Replacement by replacement: an antibody Fv against chorismate mutase

The target is chorismate mutase from Eubacteriaceae.

Target sequence, numbered from its first residue: MSELDLSEIREEIDRIDRQMIALFQKRLDCVCDVARYKHANGLPIFDETREKAVIAKRQAQVEPEIKAAVGQFMQAVMDTCKLVEADVIDQLEKFH

Starting antibody, heavy and light chains each numbered sequentially: VH: QVQLQQSGPELVKPGASVKMSCKASGYPLAVYKMGWVKQRTGQGLEWIGEINAFVGNIYYNEKFKDKATLTADKSSNTAYMQLSSLTSEDSAVYFCARAASVSGHGFDYWGQGTTVTVSS VL: DIELTQSPASLSASVGETVTITCRASGNLNGYLAWYQQKQGKSPQLLVYKASNLADGVPSRFSGSGSGTQYSLKINSLQPEDFGSYYCQHYDVLDPTTFGGGTKLEIK

Backbone model:
């Protein structure tokens, strides 16, 4: 019987996390574009309808057992990105 | 309006390094990605990489990741590229170019180019 | 990495002619393709983005088309200022950016 090796498992998680961070960085690039759009059009950062739609779309990709976890994950990602949006908008306002 | 003004021509010796600048005016540089493109005399365009200075994201063409270093200074609204360990293969015009938006939108504003000549 | 192959590599044409330049990709671009014009000794200028949208200030005699792995830039009724080099570019935020090898358009 093969036994679990916690060190090997953690190394695999590290490999997965590096990919997740790389994709999150690319998501942040898009968030900068979103912030520019919102600034140019006078739109608020928070869009409740959009955020609920994003969560629903990602939850539809997974089995019921992890839908709640995916919802919490996507909410945390969007909350972090909204902080970046606010900072980008501040930069745009100060440049004038 | 939007302008990208690059630093002047460089004449350098093999093995040296050079650092060139790209000063943005008319917009805050950090909120757009800045790309860098190489063109050898009579040759095509090669993407070197790009930087998002606001979040600190830097992306390199694998061919250039040990050759080029991209940086930016938000306070001076200027992007930089350093080329190291110069050889004759590095003699080229180097452009900075602003990424307009997401996928498919390309580079909407270009600097005038910086000519690097590597000679002994 | 996606490779882009432009054809022809060069062509000669007369003022008033219509020409078509093609860009073939080794994989699906999903329409994430731009076209540039570069006149001798100058910086590239954006002509077309997202395969078929003209950039601001670009004359309507230019048009882009295509999908998947095949894209084209058409120039109707060539003008003297249209001679130069043309490049396609795959710009996808999830992939490395690539340029085609270019097409040199010369006066016949």
């Amino acid at each position: 019987m093969s036994e679990l090796d916690l060190s090997e498992i953690r190394e695999e998680i590290d490999r997965i996390d590096r990919q997740m961070i790389a994709l999150f960085q690319k998501r942040l690039d898009c968030v900068c574009d979103v912030a520019r759009y919102k600034h140019a059009n006078g739109l608020p950062i928070f869009d409740e309808t959009r955020e609920k739609a994003v969560i629903a779309k990602r939850q539809a990709q997974v089995e019921p057992e992890i839908k709640a976890a995916v919802g919490q994950f996507m909410q945390a990602v969007m909350d972090t990105c909204k902080l970046v949006e606010a900072d980008v908008i501040d930069q745009l306002e100060k440049f004038h | 309006q939007v302008q990208l003004q690059q630093s002047g021509p460089e004449l350098v010796k093999p093995g040296a390094s050079v650092k060139m600048s790209c000063k943005a005016s008319g917009y805050p540089l950090a909120v757009y990605k800045m790309g860098w493109v190489k063109q050898r005399t009579g040759q095509g365009l090669e993407w070197i990489g790009e930087i998002n200075a606001f979040v600190g994201n830097i992306y390199y063409n694998e061919k250039f990741k040990d050759k080029a270093t991209l940086t930016a200074d938000k306070s001076s609204n200027t992007a930089y590229m350093q080329l190291s360990s110069l050889t004759s293969e590095d003699s080229a015009v180097y452009f900075c170019a602003r990424a307009a938006s997401v996928s498919g939108h390309g580079f909407d504003y270009w600097g005038q180019g910086t000519t690097v000549t590597v000679s002994s | 990495d996606i490779e882009l192959t432009q054809s022809p590599a060069s062509l000669s044409a007369s003022v008033g002619e219509t020409v078509t330049i093609t860009c073939r990709a080794s994989g699906n671009l999903n329409g994430y393709l731009a076209w540039y014009q570069q006149k001798q000794g100058k910086s590239p200028q954006l002509l077309v983005y997202k395969a078929s949208n003209l950039a601001d200030g670009v004359p309507s005699r230019f048009s882009g088309s295509g999908s998947g792995t095949q894209y084209s830039l058409k120039i109707n009724s060539l003008q003297p200022e249209d001679f130069g080099s043309y490049y396609c570019q795959h710009y996808d935020v999830l992939d490395p950016t690539t340029f085609g090898g270019g097409t040199k358009l010369e006066i016949k």

Every structure and every binding outcome described here is computed; none has been measured.

1. The first step makes heavy Ser101 to Gly in the third heavy-chain CDR loop. Ser101 only grazes the target's Asp33 and Arg36. Given this replacement, the variant is expected to roughly equal the parent sequence, meaning the best design so far, in binding the target. The parent stays unchanged. Gly101 grazes the same two residues, and heavy Val55 now reaches the target's Leu28. Probably little changes because the serine side chain was doing little.

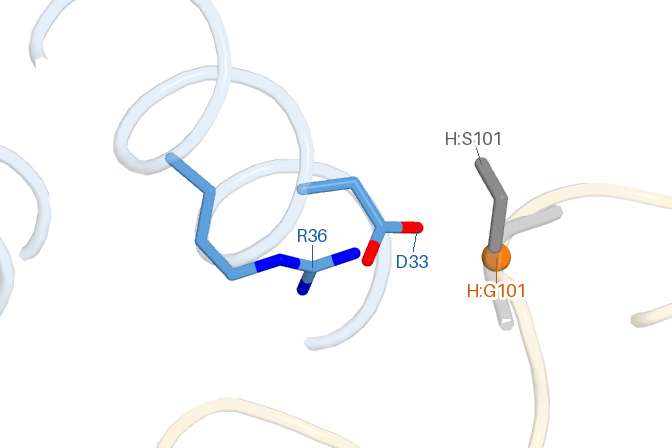
Heavy Ser101 to Gly near target Asp33 and Arg36, with the old side chain gray, the new one orange and target residues blue. Each close-up shows one of several predicted models, with close polar atoms joined by dashes; the description keeps to bonds found in a majority of the models.

2. The next replacement is heavy Tyr32 to Phe, in the first heavy-chain CDR loop. Tyr32 lies against the target's Arg36 and hydrogen-bonds to it. If you make this replacement in the binder, predicted binding stays about where it was, and the parent sequence is kept. Phe32 still lies against Arg36 but lacks the hydrogen bond. The aromatic ring probably matters more here than the hydroxyl.

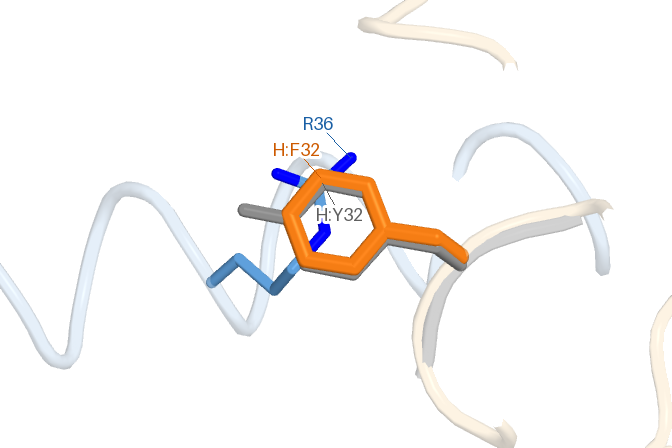
Heavy Tyr32 to Phe beside target Arg36.

3. This step returns to heavy Ser101, still lightly touching the target's Asp33 and Arg36, and makes Ser101 to Asn. Taken on its own, the replacement appears, by prediction, to disfavor binding strongly. The parent sequence remains. Asn101 gains a hydrogen bond to Asp33 and sits against it, while heavy Lys33 loses its contact with the target's Asp29. Asparagine is larger than serine or glycine, so crowding may outweigh the new bond.

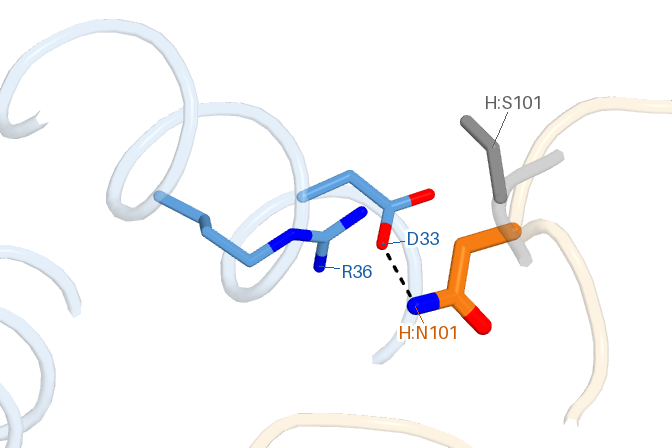
Heavy Ser101 to Asn near target Asp33 and Arg36.

4. Here the change is light Leu29 to Ile, in the first light-chain CDR loop. Leu29 has no lasting contact with the target. Given this replacement, the variant is expected to bind about as well as the parent sequence, which is retained. Ile29 has no lasting contact either. That fits a swap between two hydrophobic side chains of equal size, away from the target.

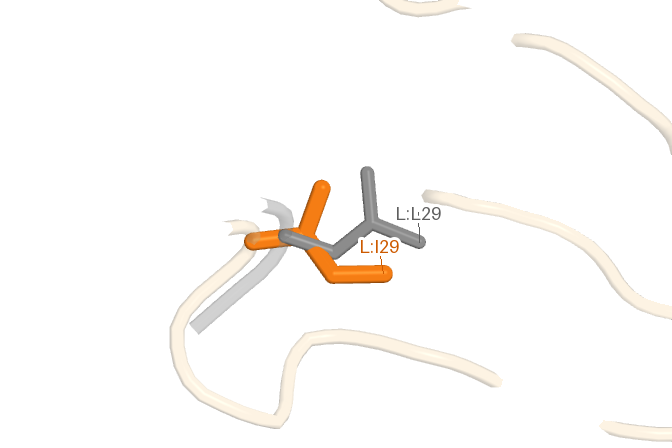
Light Leu29 to Ile, with no target residue close enough to draw.

5. Now heavy Tyr59 to Trp, in the second heavy-chain CDR loop. Tyr59 rests against the target's Lys26 and Asp29 and hydrogen-bonds to Asp29. If you make this replacement, predicted binding goes down, so the parent sequence stands. Trp59 keeps the hydrogen bond but lies against Gln25 and Lys26 instead; heavy Val55 gains Leu28. The bulkier ring system may simply fit less well.

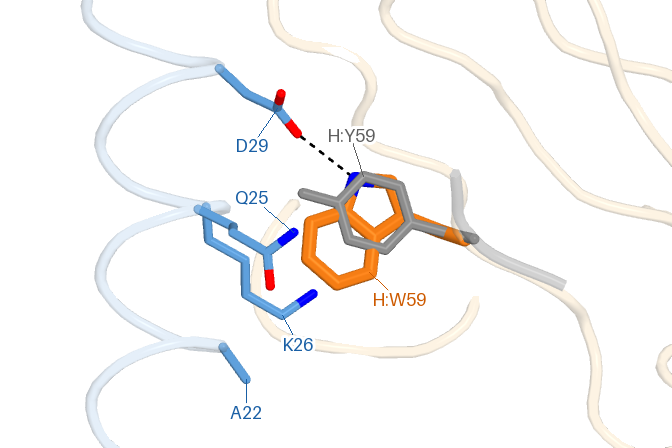
Heavy Tyr59 to Trp near target Ala22, Gln25, Lys26 and Asp29.

6. Heavy Tyr32 is tested again, this time as Tyr32 to Leu. In the parent sequence it still has both its packing and its hydrogen bond to the target's Arg36. Taken on its own, this replacement appears, in the model, to disfavor binding by a large margin, and it is not kept. Leu32 touches Arg36 but forms no hydrogen bond. Since Phe was tolerated without that bond, the missing aromatic ring is the likelier cause.

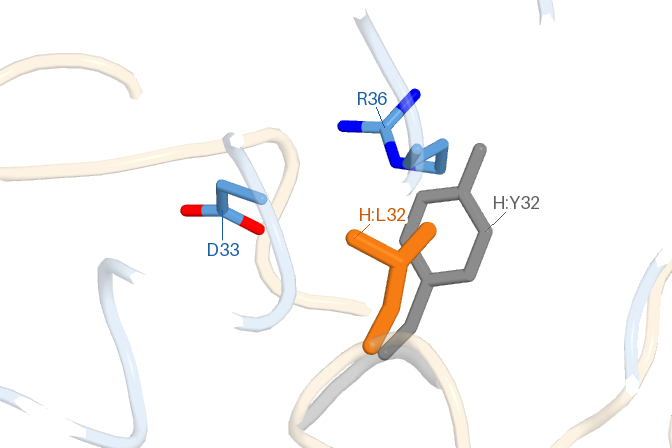
Heavy Tyr32 to Leu near target Asp33 and Arg36.

7. Two replacements come together in the second heavy-chain CDR loop: Asn57 to Arg and Tyr59 to Lys. Asn57 hydrogen-bonds to the target's Asp29 and to both the side chain and backbone of Gln25. Tyr59 contacts Lys26 and Asp29. Given the pair, the variant is expected to fall far short of the parent sequence, which is kept. Neither new side chain can be placed reliably, so the contacts offer no firm explanation. Extra positive charge near Lys26 is one possible cause, and the blame cannot be divided.

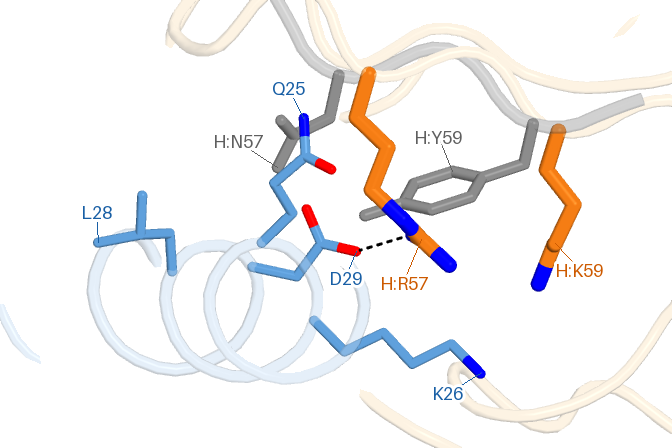
Heavy Asn57 to Arg and Tyr59 to Lys near target Gln25, Lys26, Leu28 and Asp29.

8. This step pairs heavy Phe54 to Arg with light Leu94 to Tyr. Phe54, in the second heavy-chain CDR loop, lies against the target's Asp87, Val88 and Gln91. Leu94, in the third light-chain CDR loop, skims Leu23 and Lys26. If you make both replacements, predicted binding goes down, and the parent sequence stays. Arg54 forms a salt bridge with Asp87 and also reaches Cys32, while Tyr94 has no lasting contact. A charged side chain may suit the surface near Val88 poorly, but the pair leaves this unproven.

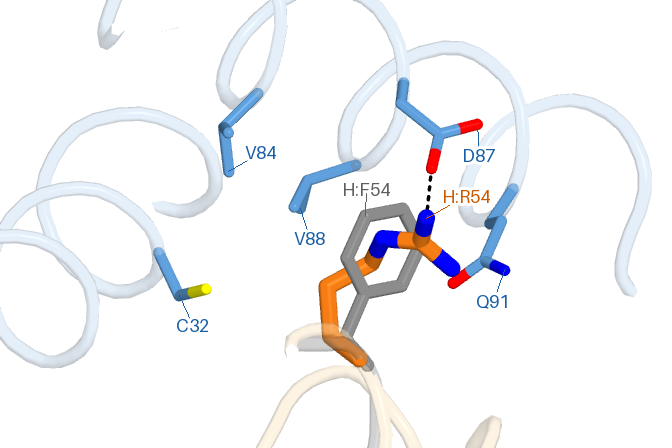
Heavy Phe54 to Arg near target Cys32, Val84, Asp87, Val88 and Gln91.

9. Two neighbors in the first heavy-chain CDR loop change: Val31 to Ile and Lys33 to Arg. Val31 touches the target's Arg36, Val88 and Leu92, and its backbone hydrogen-bonds to Arg36. Lys33 lies against Asp29. Taken together, these replacements appear binding-neutral by prediction, and the parent sequence is unchanged. Ile31 repeats every contact; Arg33 keeps Asp29 and adds a salt bridge with Asp33. Both replacements preserve the original character, hydrophobic or positive, which probably explains the tie.

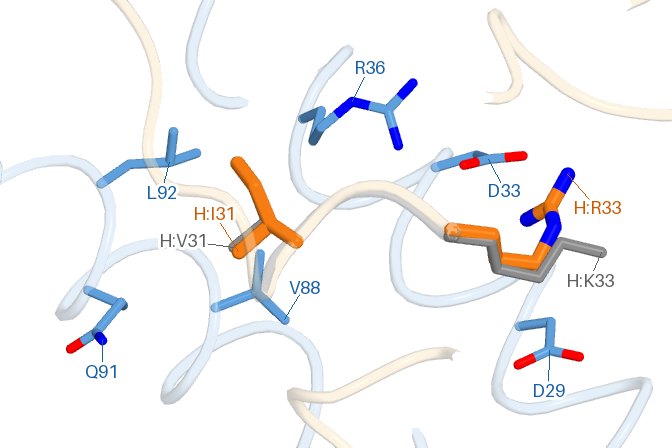
Heavy Val31 to Ile and Lys33 to Arg near target Asp29, Asp33, Arg36, Val88, Gln91 and Leu92.

10. Heavy Ser101 to Gly returns, now with light Tyr91 to Gln in the third light-chain CDR loop. Ser101 grazes the target's Asp33 and Arg36; Tyr91 has no lasting contact. Given the pair, the variant is expected to surpass the parent sequence in binding the target, so both replacements are carried forward. Gly101 still only grazes the target and Gln91 does not engage it. Heavy Val55 gains Leu28, while Tyr32 loses its hydrogen bond to Arg36. Glycine alone was neutral, so Gln91 or the combination may matter, but the contacts do not show why.

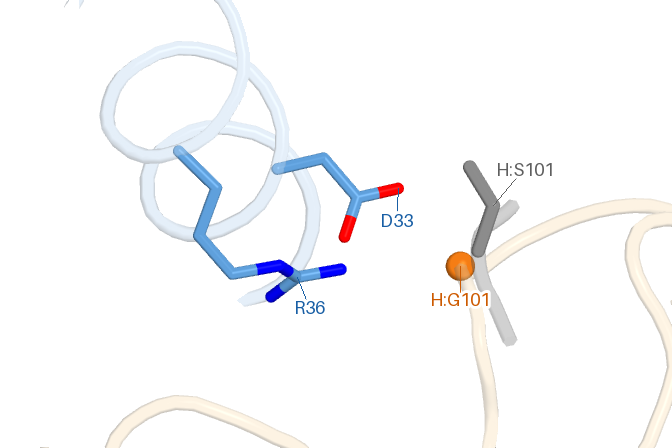
Heavy Ser101 to Gly near target Asp33 and Arg36, in the variant that also has light Tyr91 to Gln.

11. The next pair is heavy Asn52 to Leu, in the second heavy-chain CDR loop, and light Tyr32 to Lys, in the first light-chain CDR loop. Asn52 hydrogen-bonds to the target's Asp29; light Tyr32 has no lasting contact. If you make both replacements, predicted binding goes up, and both join the parent sequence. Leu52 gives up the hydrogen bond but lies against Asp29 and Cys32. Light Lys32 makes no lasting contact, and heavy Val55 loses Leu28. Hydrophobic packing near Cys32 may help, though the pair does not isolate it.

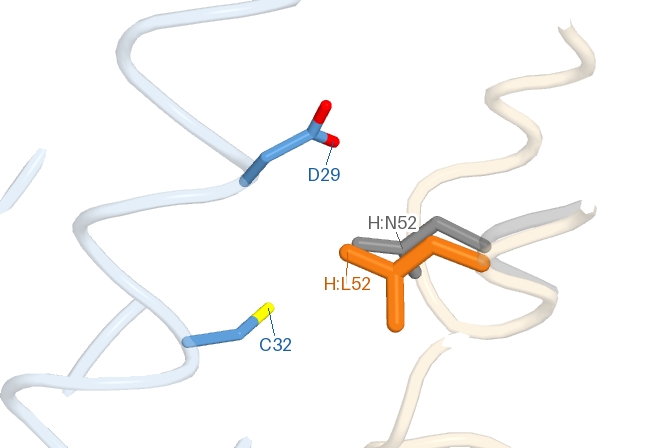
Heavy Asn52 to Leu near target Asp29 and Cys32.

12. Heavy Tyr32 to Arg is now combined with heavy Leu52 to Met. Tyr32 lies against the target's Arg36, and Leu52 against Asp29 and Cys32. Taken together, the replacements appear, by prediction, to disfavor binding, and neither is kept. Met52 holds the same contacts as Leu52. Arg32 puts one positive charge close to another at Arg36, and heavy Val31 loses its backbone hydrogen bond there. Charge repulsion is the likely problem, although the two changes were not separated.

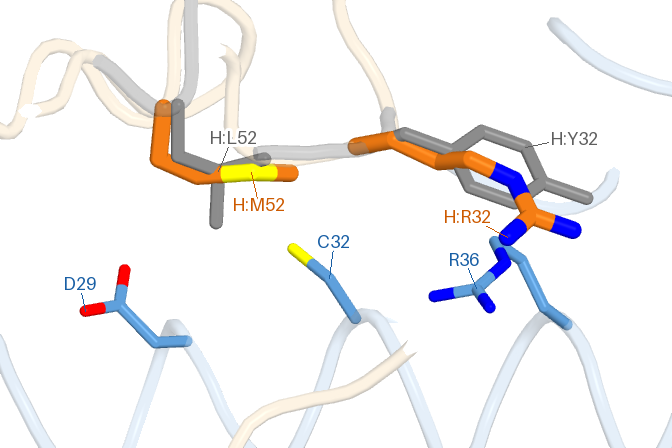
Heavy Leu52 to Met and Tyr32 to Arg near target Asp29, Cys32 and Arg36.

13. This step makes heavy Pro28 to Asp and heavy Tyr32 to Phe, both in the first heavy-chain CDR loop. Pro28 sits against the target's Leu92 and Phe95, and Tyr32 against Arg36. Given the pair, the variant is expected to come out about equal to the parent sequence, which stays. Asp28 loses Leu92 but keeps Phe95 and hydrogen-bonds to Gln91. Phe32 keeps Arg36, and heavy Asn77 gains Phe95. The new polar contact may offset the lost packing.

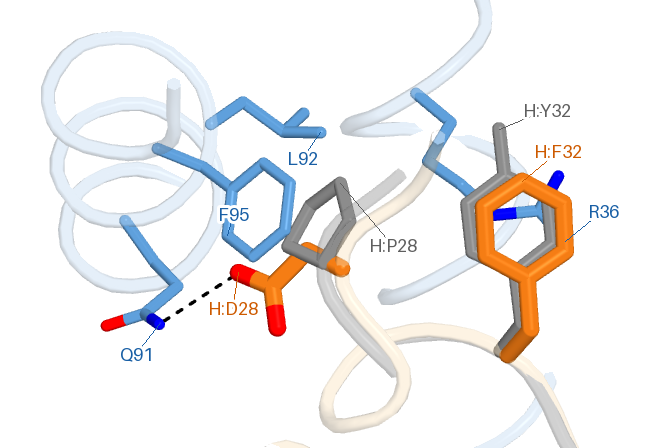
Heavy Pro28 to Asp and Tyr32 to Phe near target Arg36, Gln91, Leu92 and Phe95.

14. Heavy Tyr27 to Met and heavy Pro28 to Val change the same loop. Tyr27 brushes the target's Phe95, while Pro28 rests on Leu92 and Phe95. If you make both replacements, predicted binding stays roughly put, as does the parent sequence. Met27 and Val28 repeat the old contacts. Heavy Val31 gains packing on Arg36 but loses it on Gln91 and Leu92. Keeping a hydrophobic residue at position 28 probably preserves what proline provided.

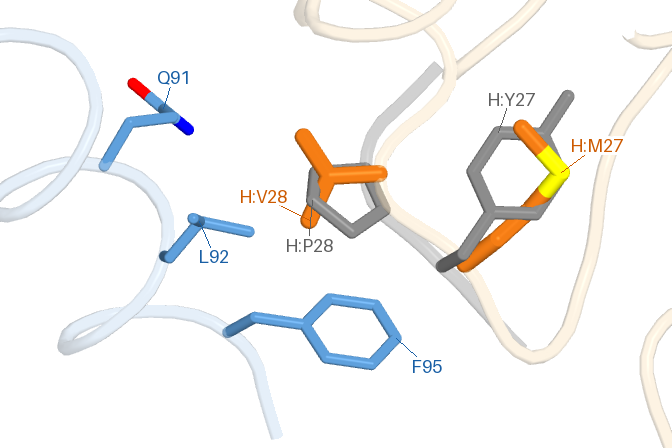
Heavy Pro28 to Val and Tyr27 to Met near target Gln91, Leu92 and Phe95.

15. Heavy Gly26 to Asp is paired with heavy Leu52 to Val. Gly26 just brushes the target's Phe95, and Leu52 lies against Asp29 and Cys32. Taken together, these replacements appear close to binding-neutral in the prediction, and the parent sequence is retained. Asp26 still only brushes Phe95. The smaller Val52 loses Cys32, but heavy Val55 picks up Cys32 and Leu28, while heavy Lys33 loses its contacts with Asp29. These gains and losses may roughly cancel.

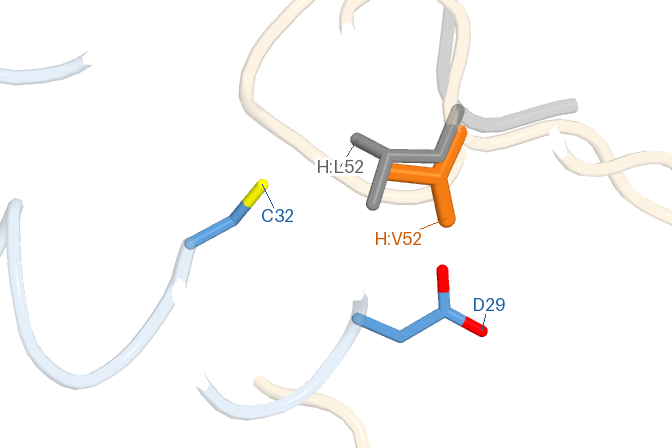
Heavy Leu52 to Val near target Asp29 and Cys32.

16. Here heavy Phe54 to Tyr joins heavy Val102 to Tyr. Phe54 lies against the target's Asp87, Val88 and Gln91. Val102, in the third heavy-chain CDR loop, touches Asp29, Cys30 and Asp33, with a backbone hydrogen bond to Asp33. Given the pair, the variant is expected to fall far short of the parent sequence, which is kept. Tyr54 gains a hydrogen bond to Asp87 but loses Gln91; Tyr102 keeps its backbone bond but loses Cys30, and heavy Lys33 no longer packs against Asp29. The much larger side chain at 102 may crowd the site, but neither change is isolated.

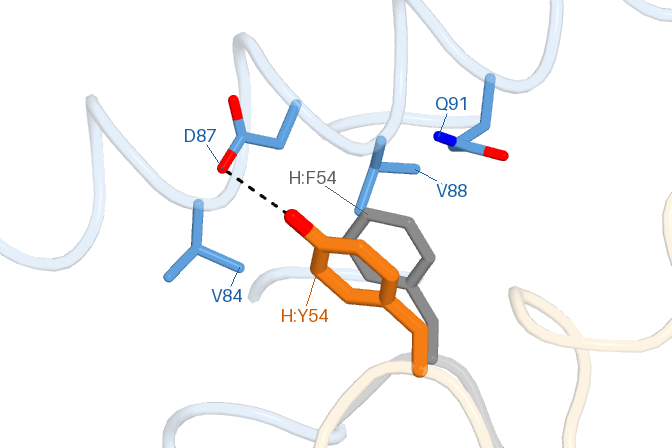
Heavy Phe54 to Tyr near target Val84, Asp87, Val88 and Gln91.

17. The single replacement is heavy Phe54 to Leu, starting from the same contacts with the target's Asp87, Val88 and Gln91. If you make it, predicted binding goes up, and Leu54 is carried forward. Leu54 touches the same three residues. Heavy Val55 gains Leu28 and Val84, and heavy Val31 gains packing on Arg36. A smaller hydrophobic side chain may let its neighbors settle closer to the target.

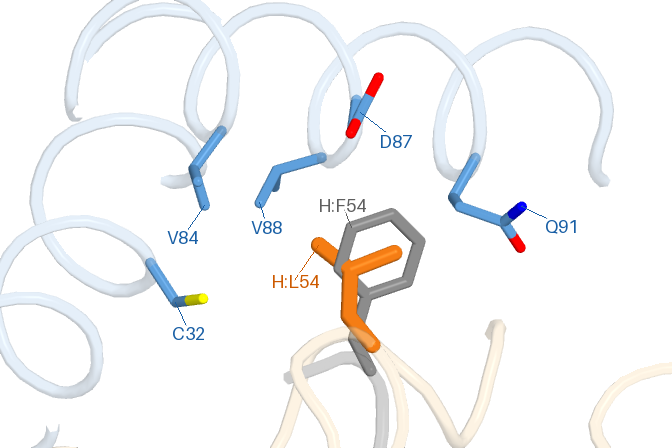
Heavy Phe54 to Leu near target Cys32, Val84, Asp87, Val88 and Gln91.

The overall best is this last variant, predicted to bind far more strongly than the starting antibody. It carries heavy Asn52 to Leu, Phe54 to Leu and Ser101 to Gly, with light Tyr32 to Lys and Tyr91 to Gln.

Final antibody, heavy and light chains: VH: QVQLQQSGPELVKPGASVKMSCKASGYPLAVYKMGWVKQRTGQGLEWIGEILALVGNIYYNEKFKDKATLTADKSSNTAYMQLSSLTSEDSAVYFCARAAGVSGHGFDYWGQGTTVTVSS VL: DIELTQSPASLSASVGETVTITCRASGNLNGKLAWYQQKQGKSPQLLVYKASNLADGVPSRFSGSGSGTQYSLKINSLQPEDFGSYYCQHQDVLDPTTFGGGTKLEIK

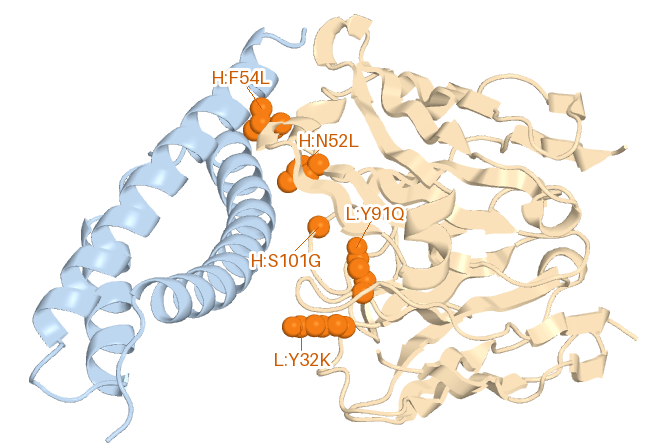
The whole final complex, with the target pale blue, the binder pale orange and the changed side chains as orange spheres.

What this target wants from a binder

The heavy chain carries most of the modelled interface. At heavy 32, beside the target's Arg36, the predictions favor an aromatic side chain: Tyr and Phe rank alike, Leu does far worse, and Arg appears only in a losing pair. At heavy 54, near Val88, they favor Leu over Phe; Arg and Tyr both came in losing pairs, despite new polar contacts with Asp87. Heavy 52 seems to suit a hydrophobic residue near Cys32, though its changes were never tested alone.

Heavy 101 favors something small, Gly or Ser, and not Asn. Keeping Asn57 and Tyr59 near Gln25, Lys26 and Asp29 looks sensible: Trp59 is predicted to be worse, and the Arg57 and Lys59 pair much worse. Val102 is also best left alone, with the doubt that Tyr102 was tested only in a pair. Heavy 28 is more forgiving, as are conservative changes at 31 and 33, where a positive residue faces Asp29 and Asp33.

The light chain contributes mainly through Val93 and Leu94, near Lys26 and Cys30. Its changes at 32 and 91 came in winning pairs without touching the target, so their value remains unclear.

Avoid adding positive charge beside Arg36 or bulk at heavy 101, and do not assume that an extra hydrogen bond or salt bridge will repay a poorer fit.